A methionine on one of the target's strands stands out at this site, surrounded by side chains from the binder's N-terminal loop and first helix. The target is a bacterial NIF system FeS cluster assembly NifU N-terminal domain-containing protein, and the binder is a 67-residue minibinder.

Target sequence: MTQIQAATPEDTKGIEEMLTASGYSRTAINYYINKPHMGQIADPDITSQMTGSCGDTMGIYIKMDNGVVGDAKYQVMGCAGAISAAMAVVDLIKGKDLDYARTIDDGVVFNVLEEIPVKKHHCIQLAVKTLHKALDAYRLKKSA

Starting binder sequence: NKDIFDSEKSRRLSMLKEIAGLIEELPDYVKKEIKKYKKIDGKSLKKIKKKEKQILKYIFRWFLNLN

Predicted starting complex, target first:
Amino acid sequence: MTQIQAATPEDTKGIEEMLTASGYSRTAINYYINKPHMGQIADPDITSQMTGSCGDTMGIYIKMDNGVVGDAKYQVMGCAGAISAAMAVVDLIKGKDLDYARTIDDGVVFNVLEEIPVKKHHCIQLAVKTLHKALDAYRLKKSA
Amino acid sequence: NKDIFDSEKSRRLSMLKEIAGLIEELPDYVKKEIKKYKKIDGKSLKKIKKKEKQILKYIFRWFLNLN
């Protein structure tokens, strides 16, 4: 028996309107509401976790398939800004090789999100740093 | 070795931090009403507009299901 009530369509609409008024784009809101790819990967090839200065914590999980990102997921202990930024990162890297993934910076992630409040731009920085931490760790592991 | 997301405590903390983030996005007048009563109840709800009231009711249901 479930103890958790699902959000109603009216609950979801209210949250979306609030986030729009706060300065989130439709893209960022859809990432936050739907949370596609949120989760962990068992035995990931590439992973990292970071806590930002705001206290938000992010994890990224990558499984490689023949030289490209075959699956990517994320977890967040944090706000809508952090969730949407992590989602943007994993959305950008799925199906791409690691040379492409290494090129991802704050501007690329912001362009995917289109808009989030200025006070949340640090969430983009956290997402990019979490990705690069994972990629750096993987490069070092492979070179050993 | 330890993935910080591998525990039931971490799942609860993630939900609590997300809830706190939603509360922070509420209009200032709503946050003032919440502080007056230290919980969401019938008196505080009378002073809050329908759409913010709906968000607070959803958050409250979420809290009940966490505990």

From that methionine, M77, the site extends across the target's helices to M18 and D11. Each variant is made from, and compared with, the best design so far, called the incumbent. All structures, and all judgments of whether binding rises, falls or holds, are computed rather than measured.

## Variant 1: D3Y and K17F

The D3Y/K17F variant is predicted to bind far less tightly than the starting design. Originally, binder D3 hydrogen-bonds to target Q40, Q49 and Y61, while binder K17 bonds to the backbone of target G55 and rests against M77. Aromatic replacements could disrupt both polar anchors, but the variant cannot be placed reliably on the target.

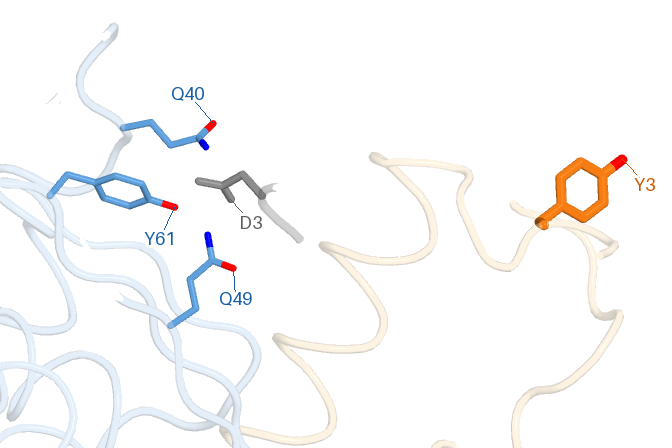
D3Y overlaid on the earlier pose, with the old side chain gray, the new one orange, and target Q40, Q49 and Y61 blue. Dashes in these pictures mark polar contacts in a single prediction; the text goes by what most predictions agree on, which may be fewer bonds.

## Variant 2: F5V and Y58L

In the F5V/Y58L variant, the binder's modelled hold is much weaker. In the incumbent, F5 lies across target T57, M58, Q75, V76 and M77, and Y58 covers target A7, D11 and I15. Smaller side chains probably fill these surfaces poorly, though no dependable complex emerges and neither mutation is isolated.

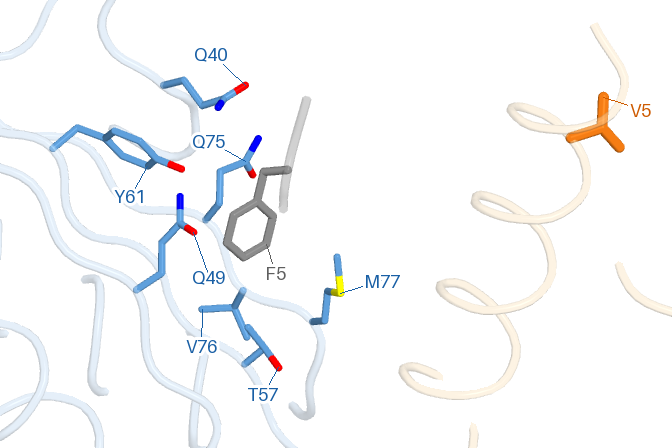
F5V overlaid on the earlier pose, near target T57, Q75, V76 and M77.

## Variant 3: E18S and I55T

The mutations are E18S and I55T, and the computed effect is a far looser hold. Binder E18 hydrogen-bonds to target Y32 and pairs with K35, while binder I55 meets target G14 and M18. Serine lacks glutamate's reach and charge, and threonine is more polar than isoleucine. Either could matter, but the new binding geometry is uncertain.

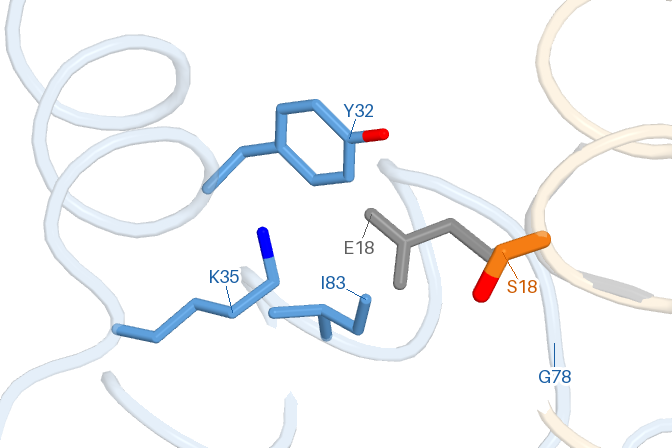
E18S with target Y32, K35, G78 and I83.

## Variant 4: D3F and R61H

Predicted binding after D3F and R61H is far worse than the incumbent's. Binder F3 touches target T47 and Y61 but cannot make the aspartate's hydrogen bonds, and binder H61 loses the arginine's salt bridge to target D11. New contacts elsewhere, including binder W62 against target I4, apparently fail to compensate.

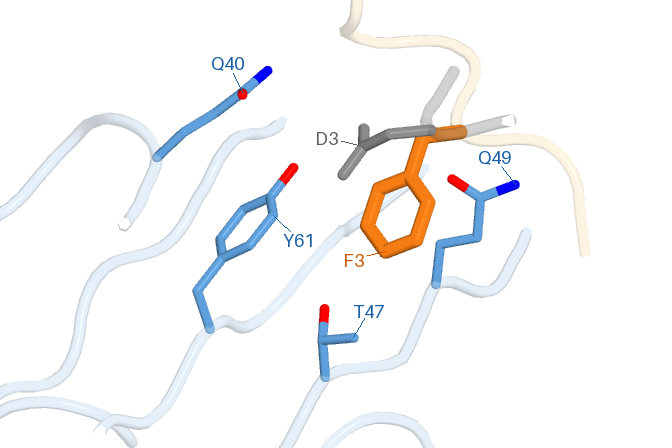
D3F with target Q40, T47, Q49 and Y61.

## Variant 5: I4L and K51W

The I4L/K51W variant is expected to bind much less tightly than the incumbent. Binder I4 sits against target Q49 and T57, whereas binder K51 only grazes target E17. Altered branching in the loop or a bulky ring beside an acidic residue might be responsible, but there is no trustworthy pose to distinguish them.

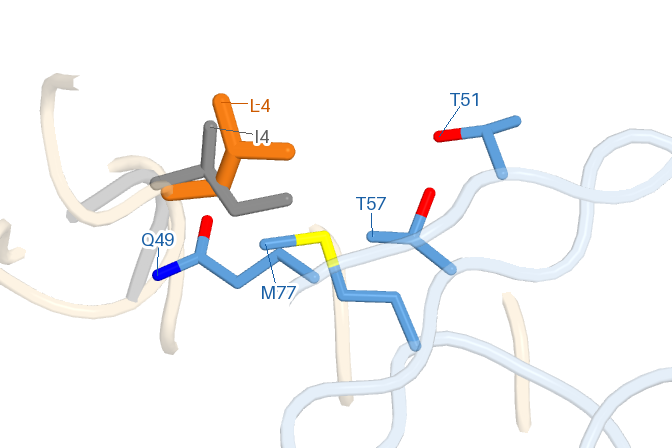
Binder I4L with target Q49, T51, T57 and M77.

## Variant 6: L22K

In the L22K variant, the predicted hold is far weaker. Binder L22 nestles against target M18 and Y32, and with lysine there the binder finds no well-defined position. The likely cost is placing a charge on a largely nonpolar patch.

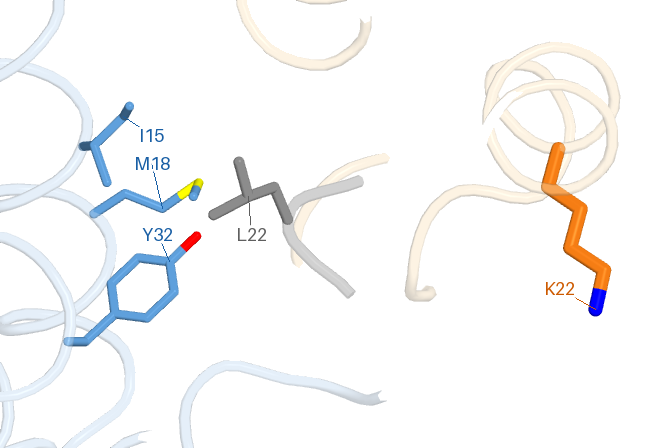
L22K overlaid on the earlier pose, near target I15, M18 and Y32.

## Variant 7: W62A

The mutation is W62A, and the computed effect is a much tighter hold. The tryptophan makes no consistent target contact, whereas the alanine touches target I4, as binder E18 and I19 now do too. Removing the large ring plausibly makes room for the target's N-terminal segment. Binder E25 also switches its salt bridge from target K120 to K119. This variant becomes the incumbent.

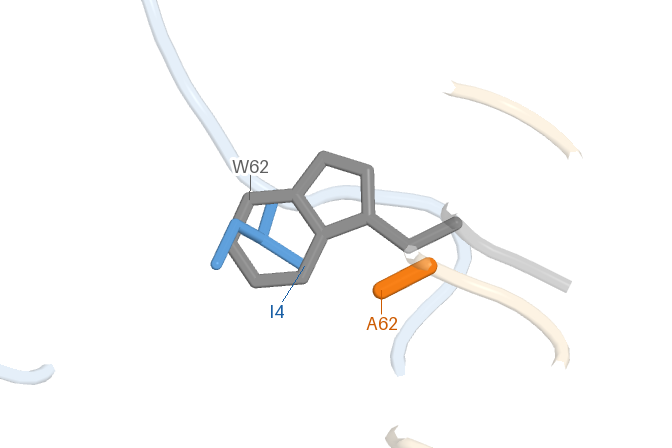
W62A with target I4.

## Variant 8: D3N and E25D

Modelled binding after D3N and E25D is far worse than that of the W62A incumbent. D3N removes the charge from the binder's link to target Q40, Q49 and Y61. E25D shortens a side chain that reaches target M18, S22 and K119. No reliable complex shows which change matters more.

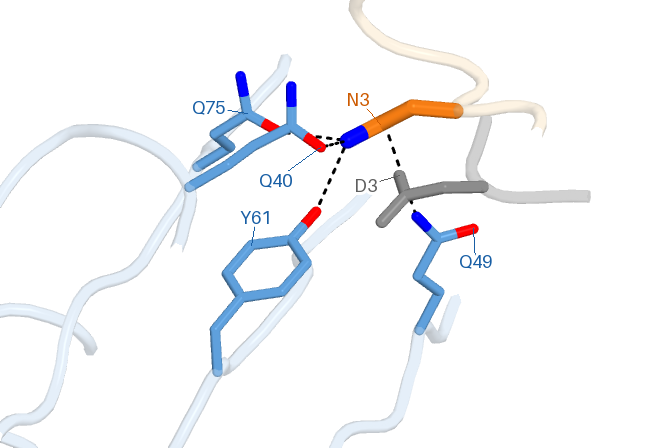
D3N with target Q40, Q49, Y61 and Q75.

## Variant 9: I55L

The I55L variant is predicted to bind less tightly than the incumbent. Leucine keeps the contacts with target G14 and M18 and adds I15. However, binder L22 loses target I15 and M18, and binder E25 loses its salt bridge to target K119. The different branching seems to gain local packing at its neighbours' expense.

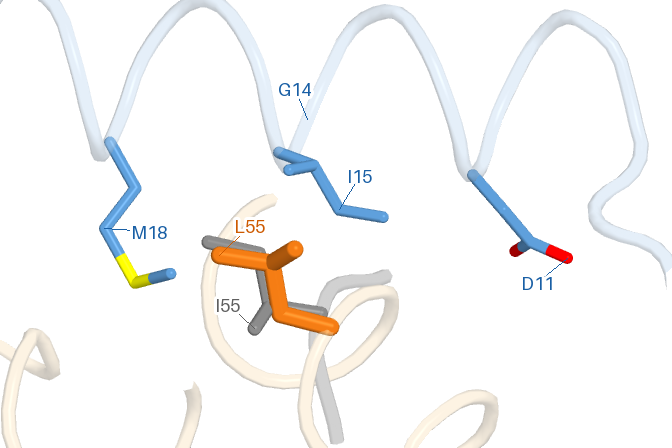
I55L with target D11, G14, I15 and M18.

## Variant 10: Y58S

In the Y58S variant, the computed hold is weaker. The incumbent's tyrosine bonds to the backbone of target I4 and lies along I4, A7, D11 and I15. Serine retains only D11 and I15, hydrogen-bonding to the former. Binder E18 and I19 also lose target I4, suggesting that the ring helps seat that segment.

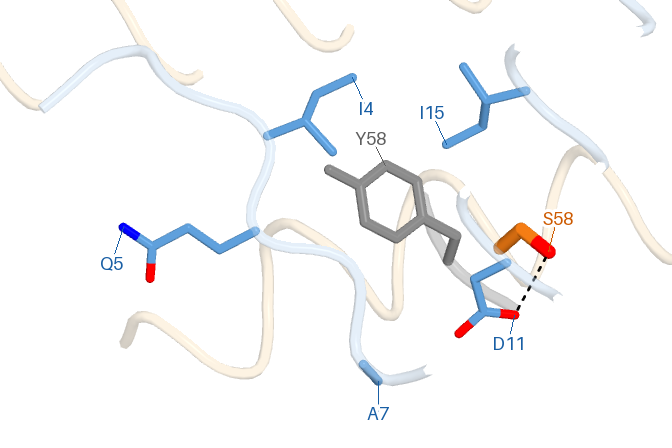
Y58S with target I4, Q5, A7, D11 and I15.

## Variant 11: E25D

The mutation is E25D alone, and the predicted effect is a far looser hold. No convincing bound arrangement is found. Aspartate keeps the charge but is one methylene shorter, so it may struggle to span target M18, S22 and K119. In this background, E25D needs no help from D3N to cause a large loss.

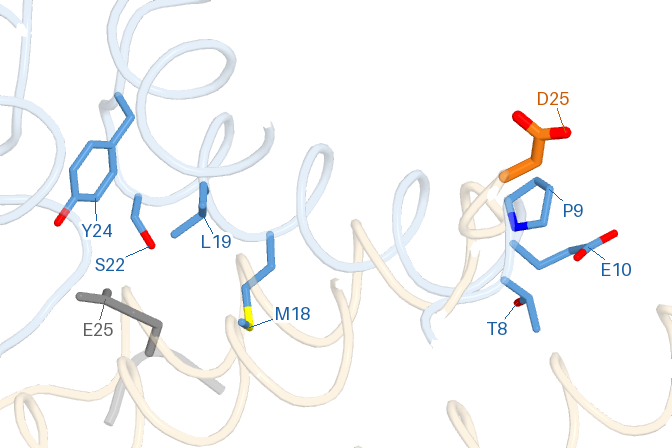
E25D overlaid on the earlier pose, with target residues including M18, L19, S22 and Y24.

## Variant 12: L13I and Y29F

Predicted binding after L13I and Y29F is better than the incumbent's. Binder residue 13 still meets target M77, and residue 29 still meets target E17, M18 and A21, so these contacts do not explain the gain. Target E17 acquires a salt bridge with binder K51, which may help, although the like-charged binder E33 also comes close. Neither mutation can be credited alone, and both join W62A in the new incumbent.

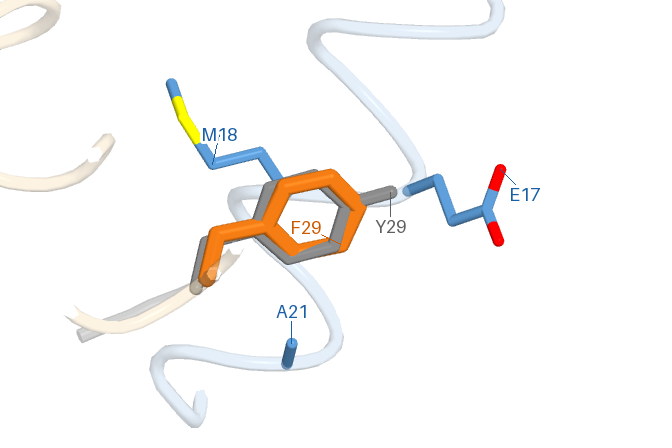
Y29F with target E17, M18 and A21.

## Variant 13: E25D

Made on this new background, the E25D variant is expected to bind less tightly than the incumbent. Aspartate keeps target M18 and the salt bridge to K119 but loses the hydrogen bond to S22. The penalty is milder than before and again consistent with insufficient reach.

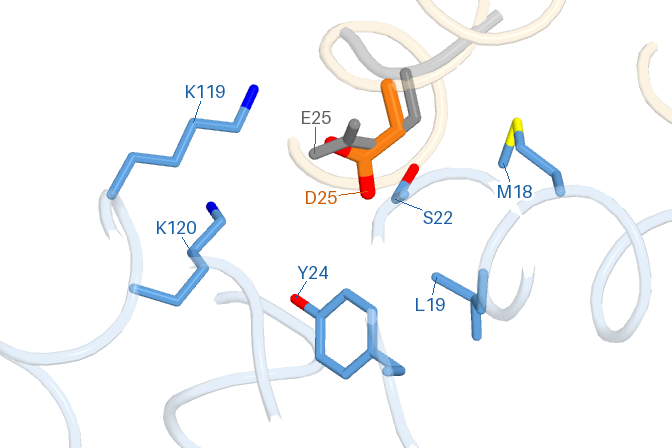
E25D with target M18, S22, K119 and K120.

## Variant 14: D3E

In the D3E variant, the modelled hold is much weaker. The incumbent's D3 hydrogen-bonds to target Q40 and Y61, whereas the glutamate version cannot be positioned with confidence. Because the charge is preserved, side-chain length probably matters here.

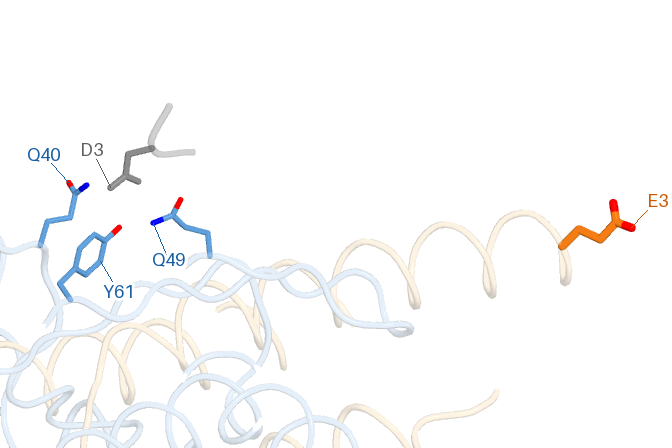
D3E overlaid on the earlier pose, near target Q40, Q49 and Y61.

## Variant 15: K32V

The mutation is K32V, and the computed effect is a looser hold. Binder K32 donates a hydrogen bond to the backbone of target A21, which valine can only lean against. Losing that bond may outweigh a new salt bridge between binder D28 and target K119.

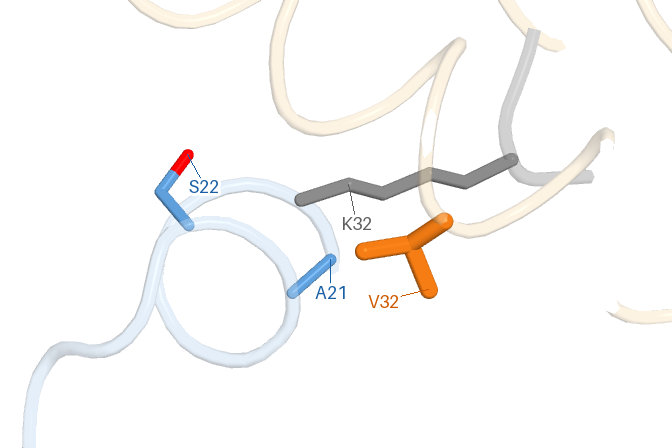
K32V with target A21 and S22.

## Variant 16: F5Y

Predicted binding after F5Y is worse than the incumbent's. Tyrosine stays against target Q75, V76 and M77 and adds hydrogen bonds to T57, M58 and Q75. It gives up phenylalanine's packing with target Q49, T57, M58 and G59. The new bonds apparently do not repay the poorer fit and the cost of taking a hydroxyl out of water.

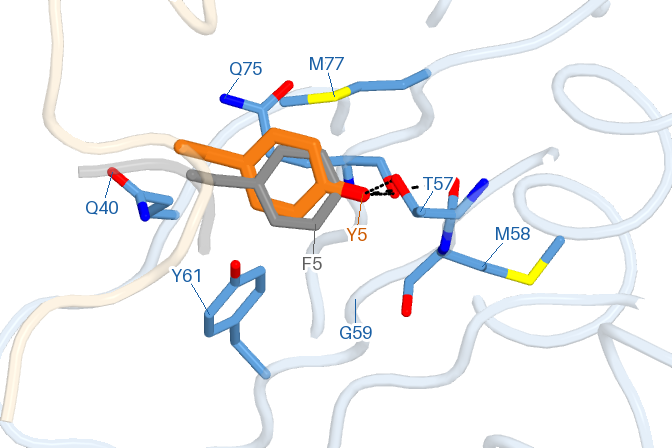
F5Y with target T57, M58, G59, Q75 and M77.

## Variant 17: L22I

The L22I variant is predicted to bind far less tightly than the incumbent. Isoleucine keeps target I15 and M18 but no longer reaches Y32, and binder E18 loses target I83. Together with L22K, this suggests that the position needs leucine's shape as well as its nonpolar character.

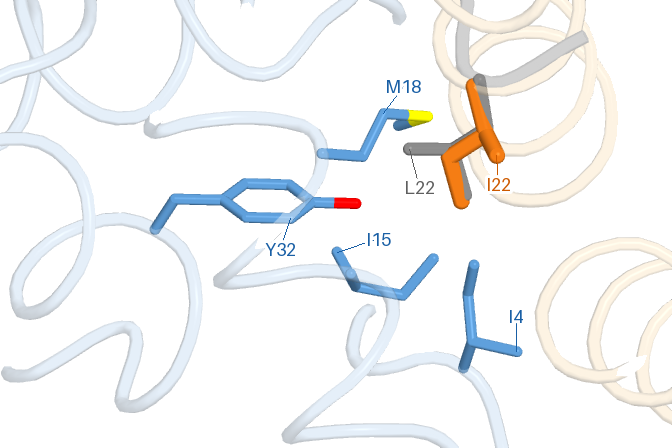
L22I with target I4, I15, M18 and Y32.

## Variant 18: D3N and L66Q

In the D3N/L66Q variant, the computed hold is much weaker. Binder N3 hydrogen-bonds to target Q49 and Y61, where aspartate engages Q40 and Y61. Binder L66 has no lasting target contact, and Q66 merely brushes target I4. Loss of the charge and the Q40 bond is the likelier cause, although L66Q cannot be excluded.

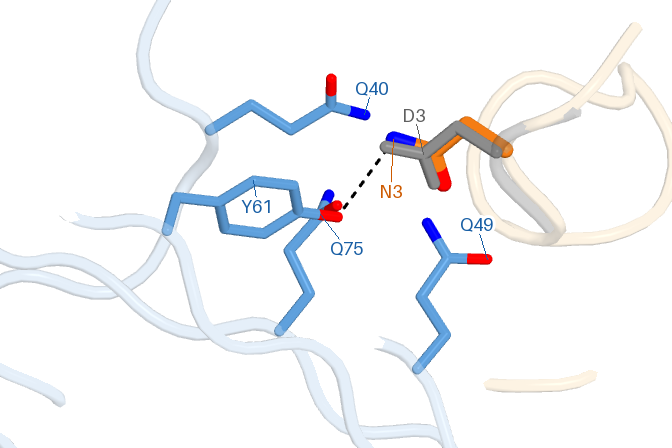
D3N with target Q40, Q49, Y61 and Q75.

## The resulting design and the target's preferences

The best design overall is variant 12, which carries L13I, Y29F and W62A. It is predicted to bind far better than the starting design, with a confidently modelled interface.

Final binder sequence: NKDIFDSEKSRRISMLKEIAGLIEELPDFVKKEIKKYKKIDGKSLKKIKKKEKQILKYIFRAFLNLN

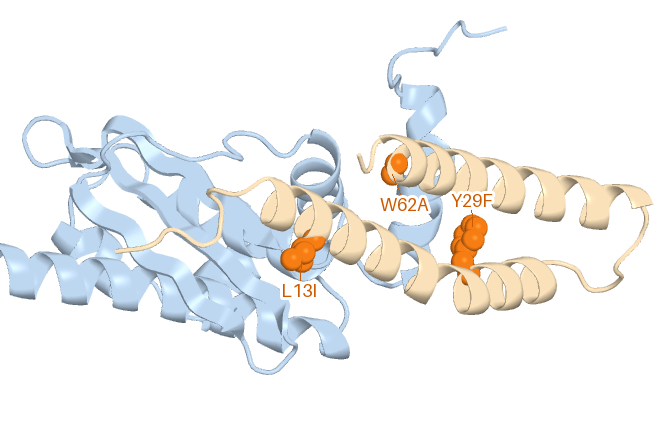
The final complex, with the target pale blue, the binder pale orange and the side chains that differ from the start as orange spheres.

Against the target's strands, the predictions favor phenylalanine at binder position 5, with binder I4, I13, S14 and K17 gathered around target M77. They also favor aspartate at position 3, facing target Q40 and Y61. Every variant replacing it fares far worse, though only D3E tests that position alone.

Around target M18, they favor nonpolar side chains of particular shape: leucine at binder position 22 and isoleucine at 55, with F29 supported only in combination with I13. Nearby, position 25 does best with a glutamate long enough to reach target S22 and K119, and position 32 with a lysine that bonds to the backbone of target A21. On the second helix, tyrosine is preferred to serine at 58, and alanine to tryptophan at 62. Binder E18, K51 and R61 pair with target K35, E17 and D11, respectively, but their individual contributions are untested.

The predictions argue against bulk at binder position 62, a positive charge at 22, a ring hydroxyl at 5 and a shortened acid at 25. They also discourage treating similar residues as interchangeable, since exchanging aspartate and glutamate at 3 or 25, or leucine and isoleucine at 22 or 55, weakens the modelled binding.